Researcher: The target is the nucleotidyltransferase domain-containing protein from Thermoprotei, or possibly one domain of it.

Target sequence: MERIAEERREMRERVIREVKVFAKSLREVLGSITVVLVGSYARGDFNEWSDIDLLIIVAEADPNPLKRYDKILDLLVKYSLPIEPIIVTKGEFLKGLKKKNPLFMEAIKLGVILCDDLKLLTTDHSRMLYTNGTNTCHKRSVYYNEQ

Starting binder, a minibinder: SRREKIRRLLERAERAYEEEVERSEREGTDIDYDFLLADAARLIRLLEAYRRALRAEGRPDPELDERYERLLERYDELLEERERAEEEEERRRR

Backbone model:
């Protein structure tokens, strides 16, 4: 029991370290971005078959998403971990939050922030916007764990 | 191999897209077309890469080609649905 829990913590930490490297490569290709680990690795209920879900937020992009993946497909194929990237614009992210998109809500509540060049998740102002001005201390940020 | 890595990514992307389609149908709430299109776009690009790899090896797959064409048609429909949904939302806000 204790040994298994420690092994899971170590595996999660290793995945986080490796996806931070991937996020750095993404920044070199895409410029300023926000990258958040979501899904089972963010929640902690992953297993060895789980995908590594990354939410990638860019400031602007073609409204037709097909063009967004051209820049990163070779990087994704080259990388050894099973990374599942989703690329949206800042506007699409904010609109999806209003629609209660489950993945975007999870990103706010439990997401592991890998970088936040767009300043969407790590400022007091941005958190107030997402809570409709009701700023409480129920912050679920794991940002300190990643520093 | 590169083809094998693409195949694995493709299988995962297909599962993710199918799950998102099922979720949107089950919940019956406001559909997040931007997210659904992002899933579909990733799947389309991986299908294109895999089809190219198979053809380069002399192993075209007609069933895969049909799935790809059907997904492209569905993608175009989703783009139109998003546009209509955005226009309807704009009218309600006035």
């Amino acid at each position: 029991m204790e040994r298994i829990a420690e092994e899971r913590r170590e595996m999660r930490e290793r995945v986080i370290r490796e996806v931070k490297v991937f996020a750095k490569s993404l920044r070199e290709v895409l410029g300023s971005i926000t990258v958040v680990l979501v899904g089972s690795y963010a929640r902690g209920d992953f297993n060895e078959w789980s995908d590594i879900d990354l939410l990638i937020i860019v400031a602007e992009a073609d409204p037709n998403p097909l063009k967004r993946y051209d820049k990163i497909l070779d990087l994704l194929v080259k990388y050894s971990l099973p990374i599942e990237p989703i690329i949206v614009t800042k506007g699409e992210f904010l609109k999806g939050l209003k629609k209660k998109n489950p993945l975007f809500m999870e990103a706010i509540k439990l997401g592991v922030i890998l970088c936040d060049d767009l300043k969407l998740l790590t400022t007091d102002h941005s958190r107030m916007l997402y809570t409709n001005g009701t700023n409480t201390c129920h912050k679920r940020s794991v940002y300190y764990n990643e520093q | 191999s590169r083809r094998e890595k693409i195949r694995r990514l493709l299988e995962r992307a297909e599962r993710a897209y199918e799950e998102e389609v099922e979720r949107s149908e089950r919940e019956g709430t406001d559909i997040d077309y931007d997210f659904l299109l992002a899933d579909a776009a990733r799947l389309i690009r991986l299908l294109e890469a895999y089809r190219r790899a198979l053809r380069a090896e002399g192993r075209p797959d007609p069933e895969l080609d049909e799935r790809y064409e059907r997904l492209l048609e569905r993608y175009d429909e989703l783009l139109e649905e998003r546009e209509r949904a955005e226009e309807e939302e704009e009218r309600r806000r006035r």

Both the structures and the outcomes here are computed, not measured: each effect comes from comparing how a structure prediction model scores the interface.

The first variant carries three mutations: L9F in helix 1, A49L in helix 2 and R82E in helix 3. What do the old residues do?

Modeller: The binder's L9 lies against target L76 and V77, A49 has only slight contact with target L73, and the side chain of R82 hydrogen-bonds to the backbone of target P63. With all three changed, the variant ranks far worse, so the starting design remains the parent. F9 keeps both of its neighbours and L49 gains a fuller contact with L73, but E82 holds nothing steadily. Elsewhere, R23 loses target P102 and A38 loses target I86. The added bulk may disturb the fit, though the mutations can't be judged separately.

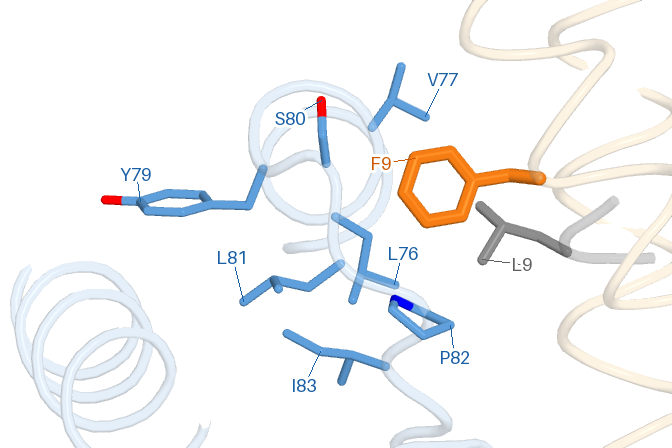
L9F in helix 1, with the old side chain in gray, the new one in orange and target residues including L76 and V77 in blue. These views use one predicted model apiece and draw its polar contacts as dashes; the text counts only contacts that most of the models share.

Researcher: Next, F35W in helix 2 together with Y75M in helix 3. F35 sits among target I86, L103 and F104. What about Y75?

Modeller: Its side chain hydrogen-bonds to target N64 and to the backbone of L66, and it also rests on L66. This variant ranks far worse too, and the parent stays. W35 still reaches the same three target residues. M75 touches P65 and L66 but has lost both hydrogen bonds, as expected of a side chain without a hydroxyl. That loss may matter, but the larger ring at 35 could be equally to blame.

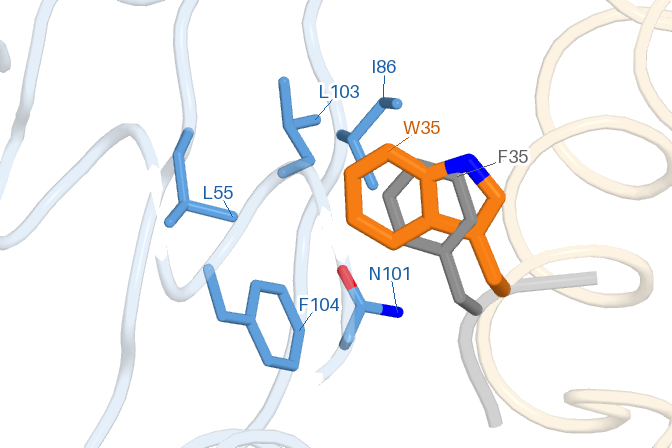
F35W in helix 2, beside target residues I86, N101, L103 and F104.

Researcher: A single mutation now: E89H in helix 3. Does E89 do much at the interface?

Modeller: Very little; it just comes near target K99. Predicted binding is essentially unchanged, and the parent is kept. H89 has no steady contact with the target either. A position this close to the edge of the contact probably has little influence, whichever of these side chains it carries.

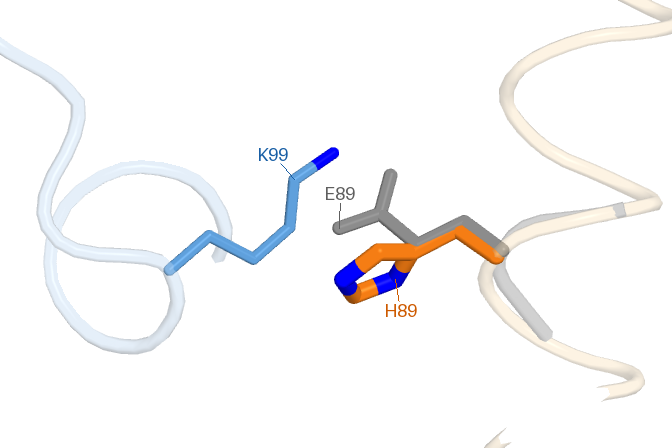
E89H in helix 3 near target K99, with the old binder laid onto the new pose.

Researcher: What about L37V in helix 2? That trims a side chain that only grazes target P65.

Modeller: The mutation is expected to hurt: the variant ranks worse and isn't carried forward. Oddly, V37 touches P65 more firmly than L37 does, so the local contact doesn't explain the result. The losses lie elsewhere. R23 leaves target P102, F35 leaves F104, and R42 drops its hydrogen bond to the backbone of P85. Perhaps the smaller side chain lets the binder settle a little differently.

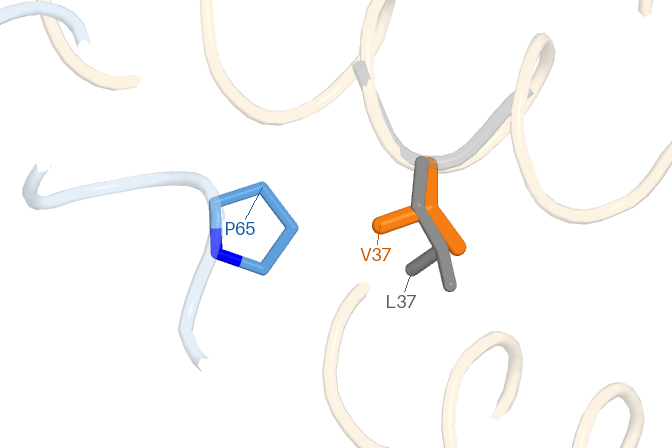
L37V in helix 2, next to target residue P65.

Researcher: Then R23Y in helix 1 with R42Q in helix 2. R23 touches target P102, and R42 looks busier.

Modeller: It is. R42 lies on target Y69, E84 and P85, forms a salt bridge with E84 and hydrogen-bonds to the backbone of P85. Even so, the variant ranks about level with the parent, which stays in place. Y23 finds no steady partner. Q42 keeps contact with P85 and hydrogen-bonds to the backbone of target I83, but it is neutral and can't form the salt bridge. The binder's D39 now sits near E84, like charge facing like, and K5 loses target V77. The new hydrogen bond may offset part of what is lost.

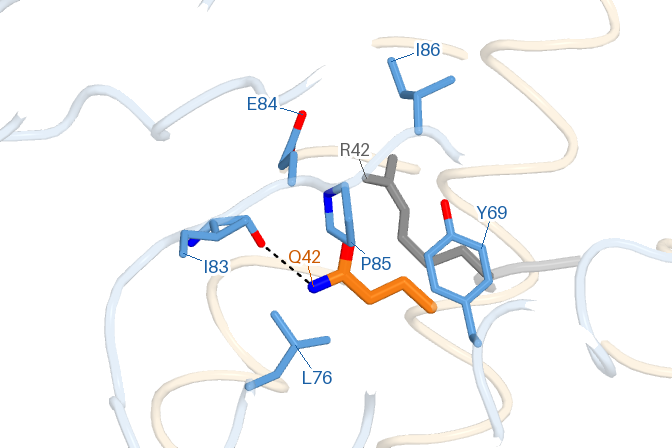
R42Q in helix 2, with target residues including I83, E84 and P85.

Researcher: The following variant pairs K5E in helix 1 with R82S in helix 3. K5 rests on target V77 and hydrogen-bonds to the backbone of K78, while R82 holds the backbone of P63. How does it fare?

Modeller: Predicted binding is weaker, and the parent is unchanged. The whole pose shifts. E5 hydrogen-bonds to target S80 instead, and S82 has no steady contact, plausibly because it is too short to replace arginine. R42 picks up a salt bridge with target D51 and D34 a hydrogen bond to N101, yet L9 loses L76 and R23 loses P102. The two mutations can't be told apart here.

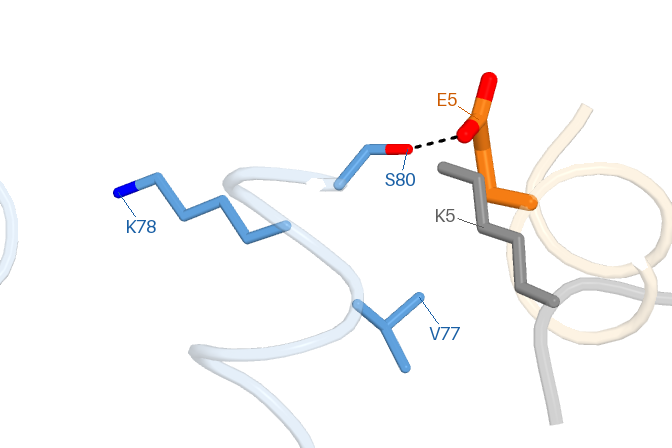
K5E in helix 1, with target residues V77, K78 and S80.

Researcher: Now D39A and R42E, both in helix 2. D39 lies against target I86, and R42 has the contacts with Y69, E84 and P85 already described. What happens when both change?

Modeller: The variant ranks better and becomes the new parent. A39 has only slight contact with I86. E42 still touches Y69 and P85, but it has swapped a salt bridge with E84 for a like charge nearby. Elsewhere, A16 gains contact with E84 and Y75 with P65, while I6 loses V77 and A38 loses I86. The contacts at 42 give no reason for a gain, so removing the charge at 39, beside a greasy isoleucine, is the likelier help. That remains an inference, since the pair isn't split.

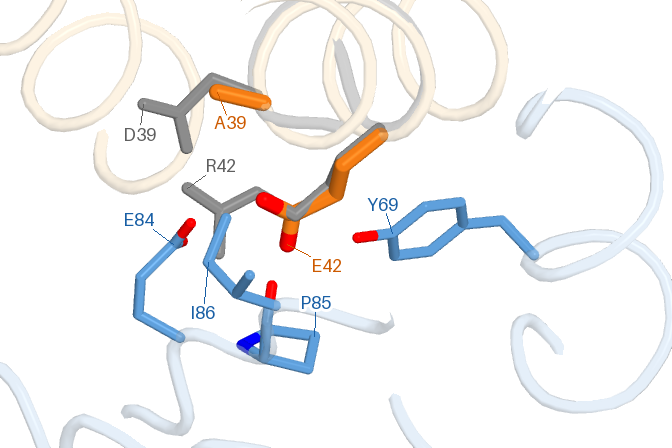
R42E and D39A in helix 2, with target residues Y69, E84, P85 and I86.

Researcher: Position 39 comes up again on that parent, alone this time: A39H. The alanine makes little contact with I86. Does a larger side chain help?

Modeller: It does, according to the prediction. The variant ranks better and takes over as the parent. H39 now lies against I86, probably because its ring covers more of that surface than a methyl group can. The one noted loss is a hydrogen bond from the backbone of the binder's A13 to target E84.

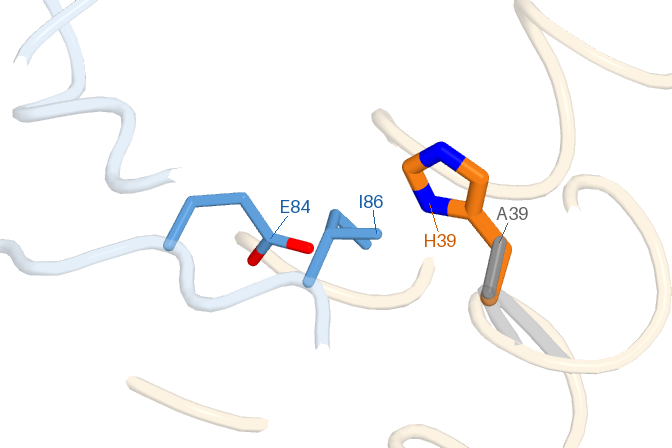
A39H in helix 2, with target residues E84 and I86.

Researcher: L46M is next, also in helix 2. L46 rests on target L73.

Modeller: Predicted binding barely moves, and the parent stays. The contacts, though, rearrange a good deal. M46 touches target E84 rather than L73. K5 forms salt bridges with D51 and E84, and R12 forms one with E84, while R2 gives up its salt bridge with D74, K5 leaves V77 and L9 leaves L76. The new charged pairs may roughly pay for the lost ones and the lost greasy contact.

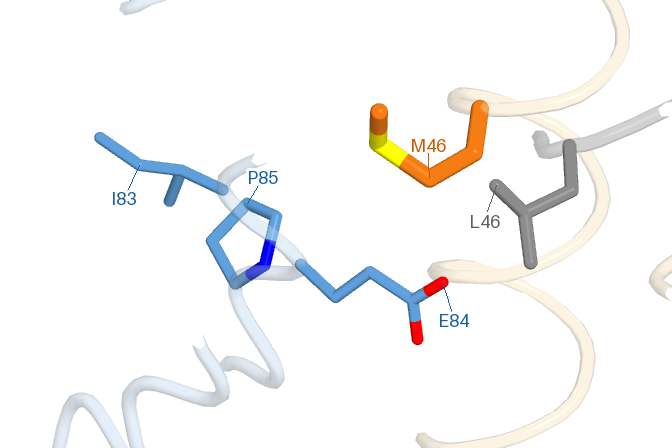
L46M in helix 2, with target residues I83, E84 and P85 and the old binder laid onto the new pose.

Researcher: And E27A, near the end of helix 1? I see no steady target contact for E27.

Modeller: There is none, and A27 makes none either. The variant ranks about the same, so the parent is kept. With the side chain away from the target before and after, a flat result is unsurprising.

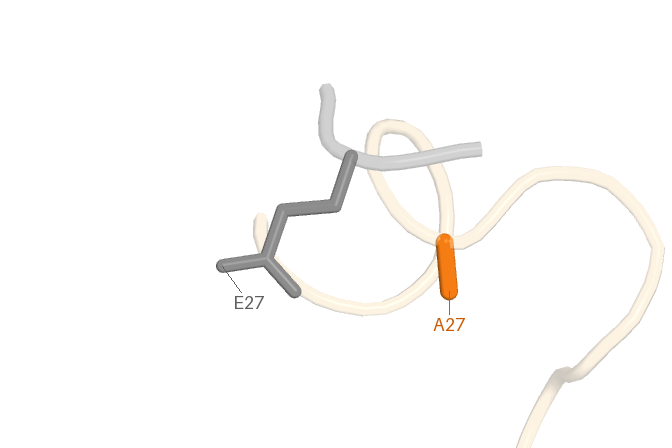
E27A in helix 1, where no target residue is close enough to be drawn.

Researcher: Three mutations together now: A16L in helix 1, A38K in helix 2 and E86D in helix 3. What do they replace?

Modeller: A16 touches target E84, the backbone of A38 hydrogen-bonds to Y69, and E86 forms a salt bridge with K95. The variant ranks far worse and the parent stands. The model no longer places the binder on the target with any confidence, so the new contacts can't be read. Larger side chains at 16 and 38 may not fit, but nothing here says which mutation matters most.

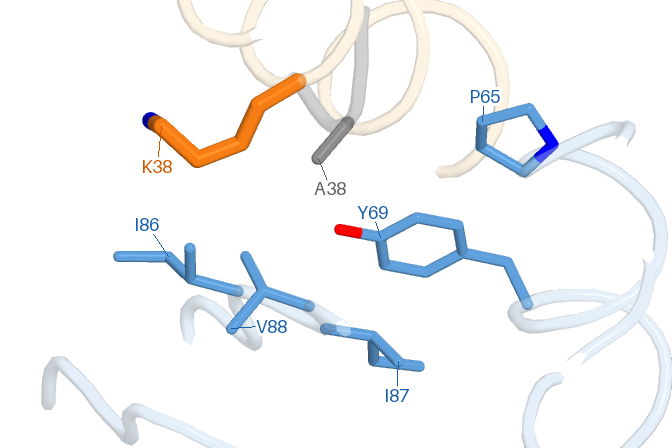
A38K in helix 2, with target residues including P65, Y69 and I86.

Researcher: Then E86Q on its own, which takes the charge off the residue paired with target K95.

Modeller: That makes almost no difference to predicted binding, and the parent remains. Q86 has no steady contact, since a neutral side chain can't keep the salt bridge. The pairing with K95 therefore seems to add little in this model.

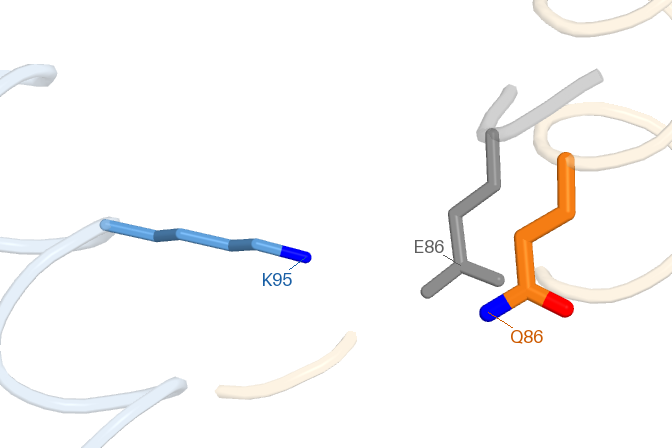
E86Q in helix 3, near target residue K95.

Researcher: A38W in helix 2 comes with Y75K in helix 3. A38 offers its backbone to Y69, and Y75 hydrogen-bonds to N64 and touches N64, P65 and L66. Can tryptophan use that space?

Modeller: It finds plenty to touch, yet the variant ranks far worse and is dropped. W38 lies on target Y69, P85, I86 and I87 and hydrogen-bonds to the backbone of P85. Meanwhile K75 only brushes L66, A16 loses E84, L37 loses P65, and R82 loses the backbone of P63. A side chain that big may push the helix off its seat, but the loss of Y75 could contribute as well.

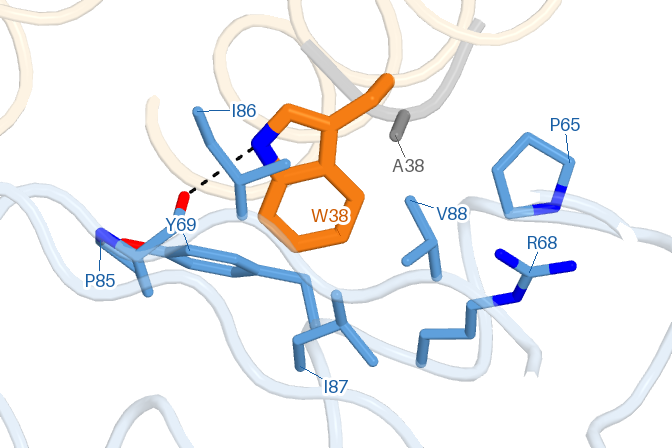
A38W in helix 2, with target residues including Y69, P85, I86 and I87.

Researcher: A38L tests the position without a partner. Same alanine, same backbone hydrogen bond to Y69.

Modeller: The mutation is expected to hurt badly: the variant ranks far worse, and the parent stays. L38 touches target P65 and I87, but the backbone hydrogen bond to Y69 is gone. So are A16's contact with E84, D30's with K99, and the hydrogen bond from the backbone of I31 to K99. Because leucine fails alone, size at 38 looks like the problem, whatever the new side chain touches.

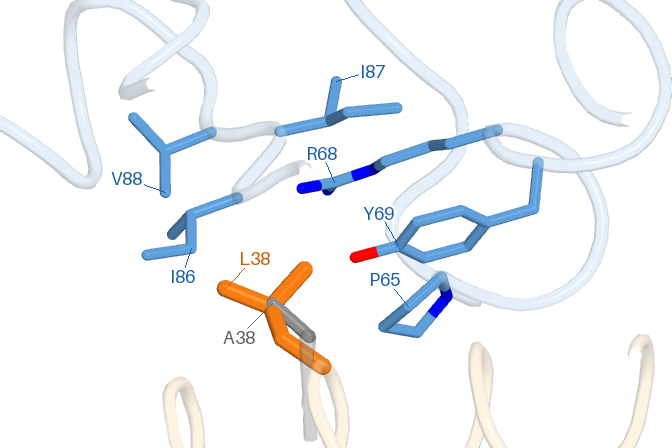
A38L in helix 2, with target residues including P65, Y69 and I87.

Researcher: D34N, at the start of helix 2: D34 has a salt bridge with target K95 but also sits against E92, another acid. Which matters more?

Modeller: Neither wins clearly. The variant ranks on a par with the parent, which is retained. N34 still touches E92 but has no salt bridge with K95. Dropping the charge removes an attraction and a repulsion together, which may be why they cancel.

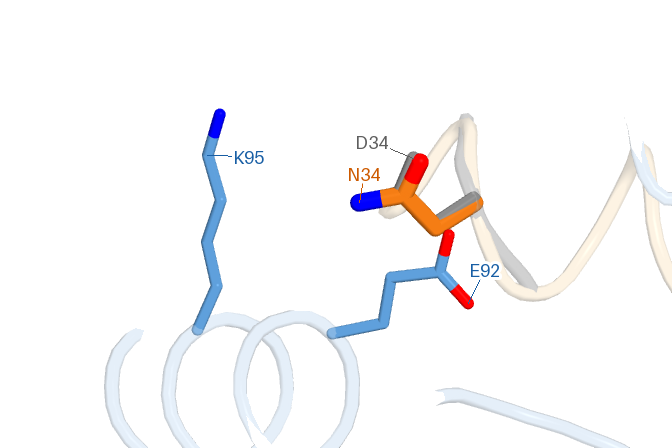
D34N in helix 2, with target residues E92 and K95.

Researcher: A41P falls within helix 2. A41 nestles against target P65, L66 and Y69.

Modeller: The variant ranks far worse, and the parent is kept. The model finds no dependable placement for it, so there are no contacts to compare. Proline usually disrupts a helix when placed inside one, and this helix carries much of the interface.

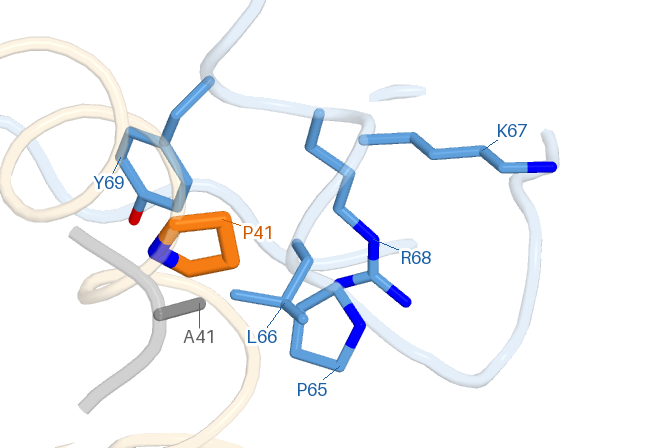
A41P in helix 2, laid onto the earlier design's pose, with target residues including P65, L66 and Y69.

Researcher: Last, E27A returns with E42K and R45L, both in helix 2. E42 touches Y69 and P85 with E84's like charge close by. What does R45 do?

Modeller: R45 forms a salt bridge with target D70, hydrogen-bonds to the backbone of L66 and rests on L66, Y69 and D70. The variant ranks better and becomes the parent. K42 forms a salt bridge with E84 and hydrogen-bonds to the backbone of P85. L45 gives up the polar links and lies on Y69 and L73, while L46 leaves L73. E27A alone is neutral on this same parent, so the gain probably comes from E42K, R45L or both, with opposite charge at 42 and greasy contact at 45 as plausible reasons.

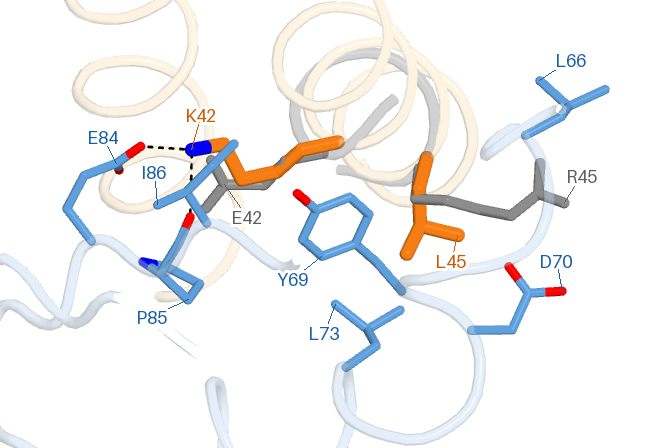
R45L and E42K in helix 2, with target residues including Y69, D70, L73, E84 and P85.

Researcher: So which design is best overall?

Modeller: This last variant. It carries E27A, D39H, R42K and R45L relative to the start, and its predicted binding is far stronger.

Final binder: SRREKIRRLLERAERAYEEEVERSERAGTDIDYDFLLAHAAKLILLLEAYRRALRAEGRPDPELDERYERLLERYDELLEERERAEEEEERRRR

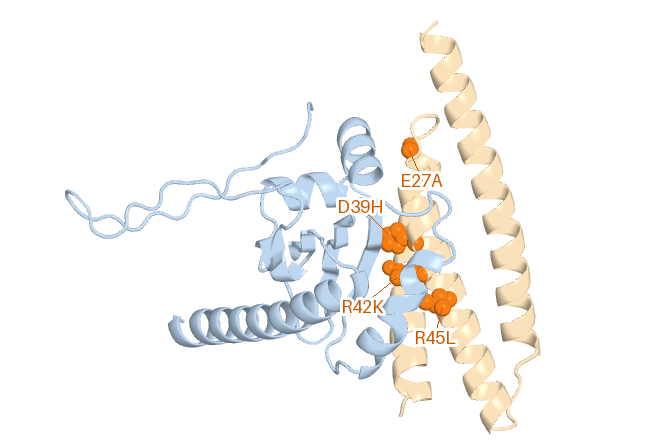
The whole final complex, with the target in pale blue, the binder in pale orange and the side chains that differ from the start as orange spheres.

Researcher: What does this target want from a binder, then?

Modeller: The predictions favor a helix laid along the target's greasy surface, with small residues where it comes closest. Position 38 should stay alanine: leucine alone does great harm, and lysine and tryptophan appear only in variants that fail. Position 41 should not be proline. Leucine is preferred to valine at 37, and at 39 histidine beats alanine against I86, with aspartate probably the poorest choice.

At 45, leucine against Y69 and L73 looks promising, though it arrives with other mutations. Position 42 is less settled. Lysine suits E84 and sits in the best design, but glutamine and glutamate also appear in variants that hold level or improve.

F35, among I86, L103 and F104, and Y75, which hydrogen-bonds near N64 and L66, are best kept, as are K5, L9 and R82. Their replacements all sit in variants that rank worse, but never alone, so that advice is cautious. Salt bridges to K95 from 34 and 86 seem dispensable, and 27, 46 and 89 tolerate the changes tried. Above all, new contacts don't guarantee a better design: W38 gains many and its variant still ranks far worse.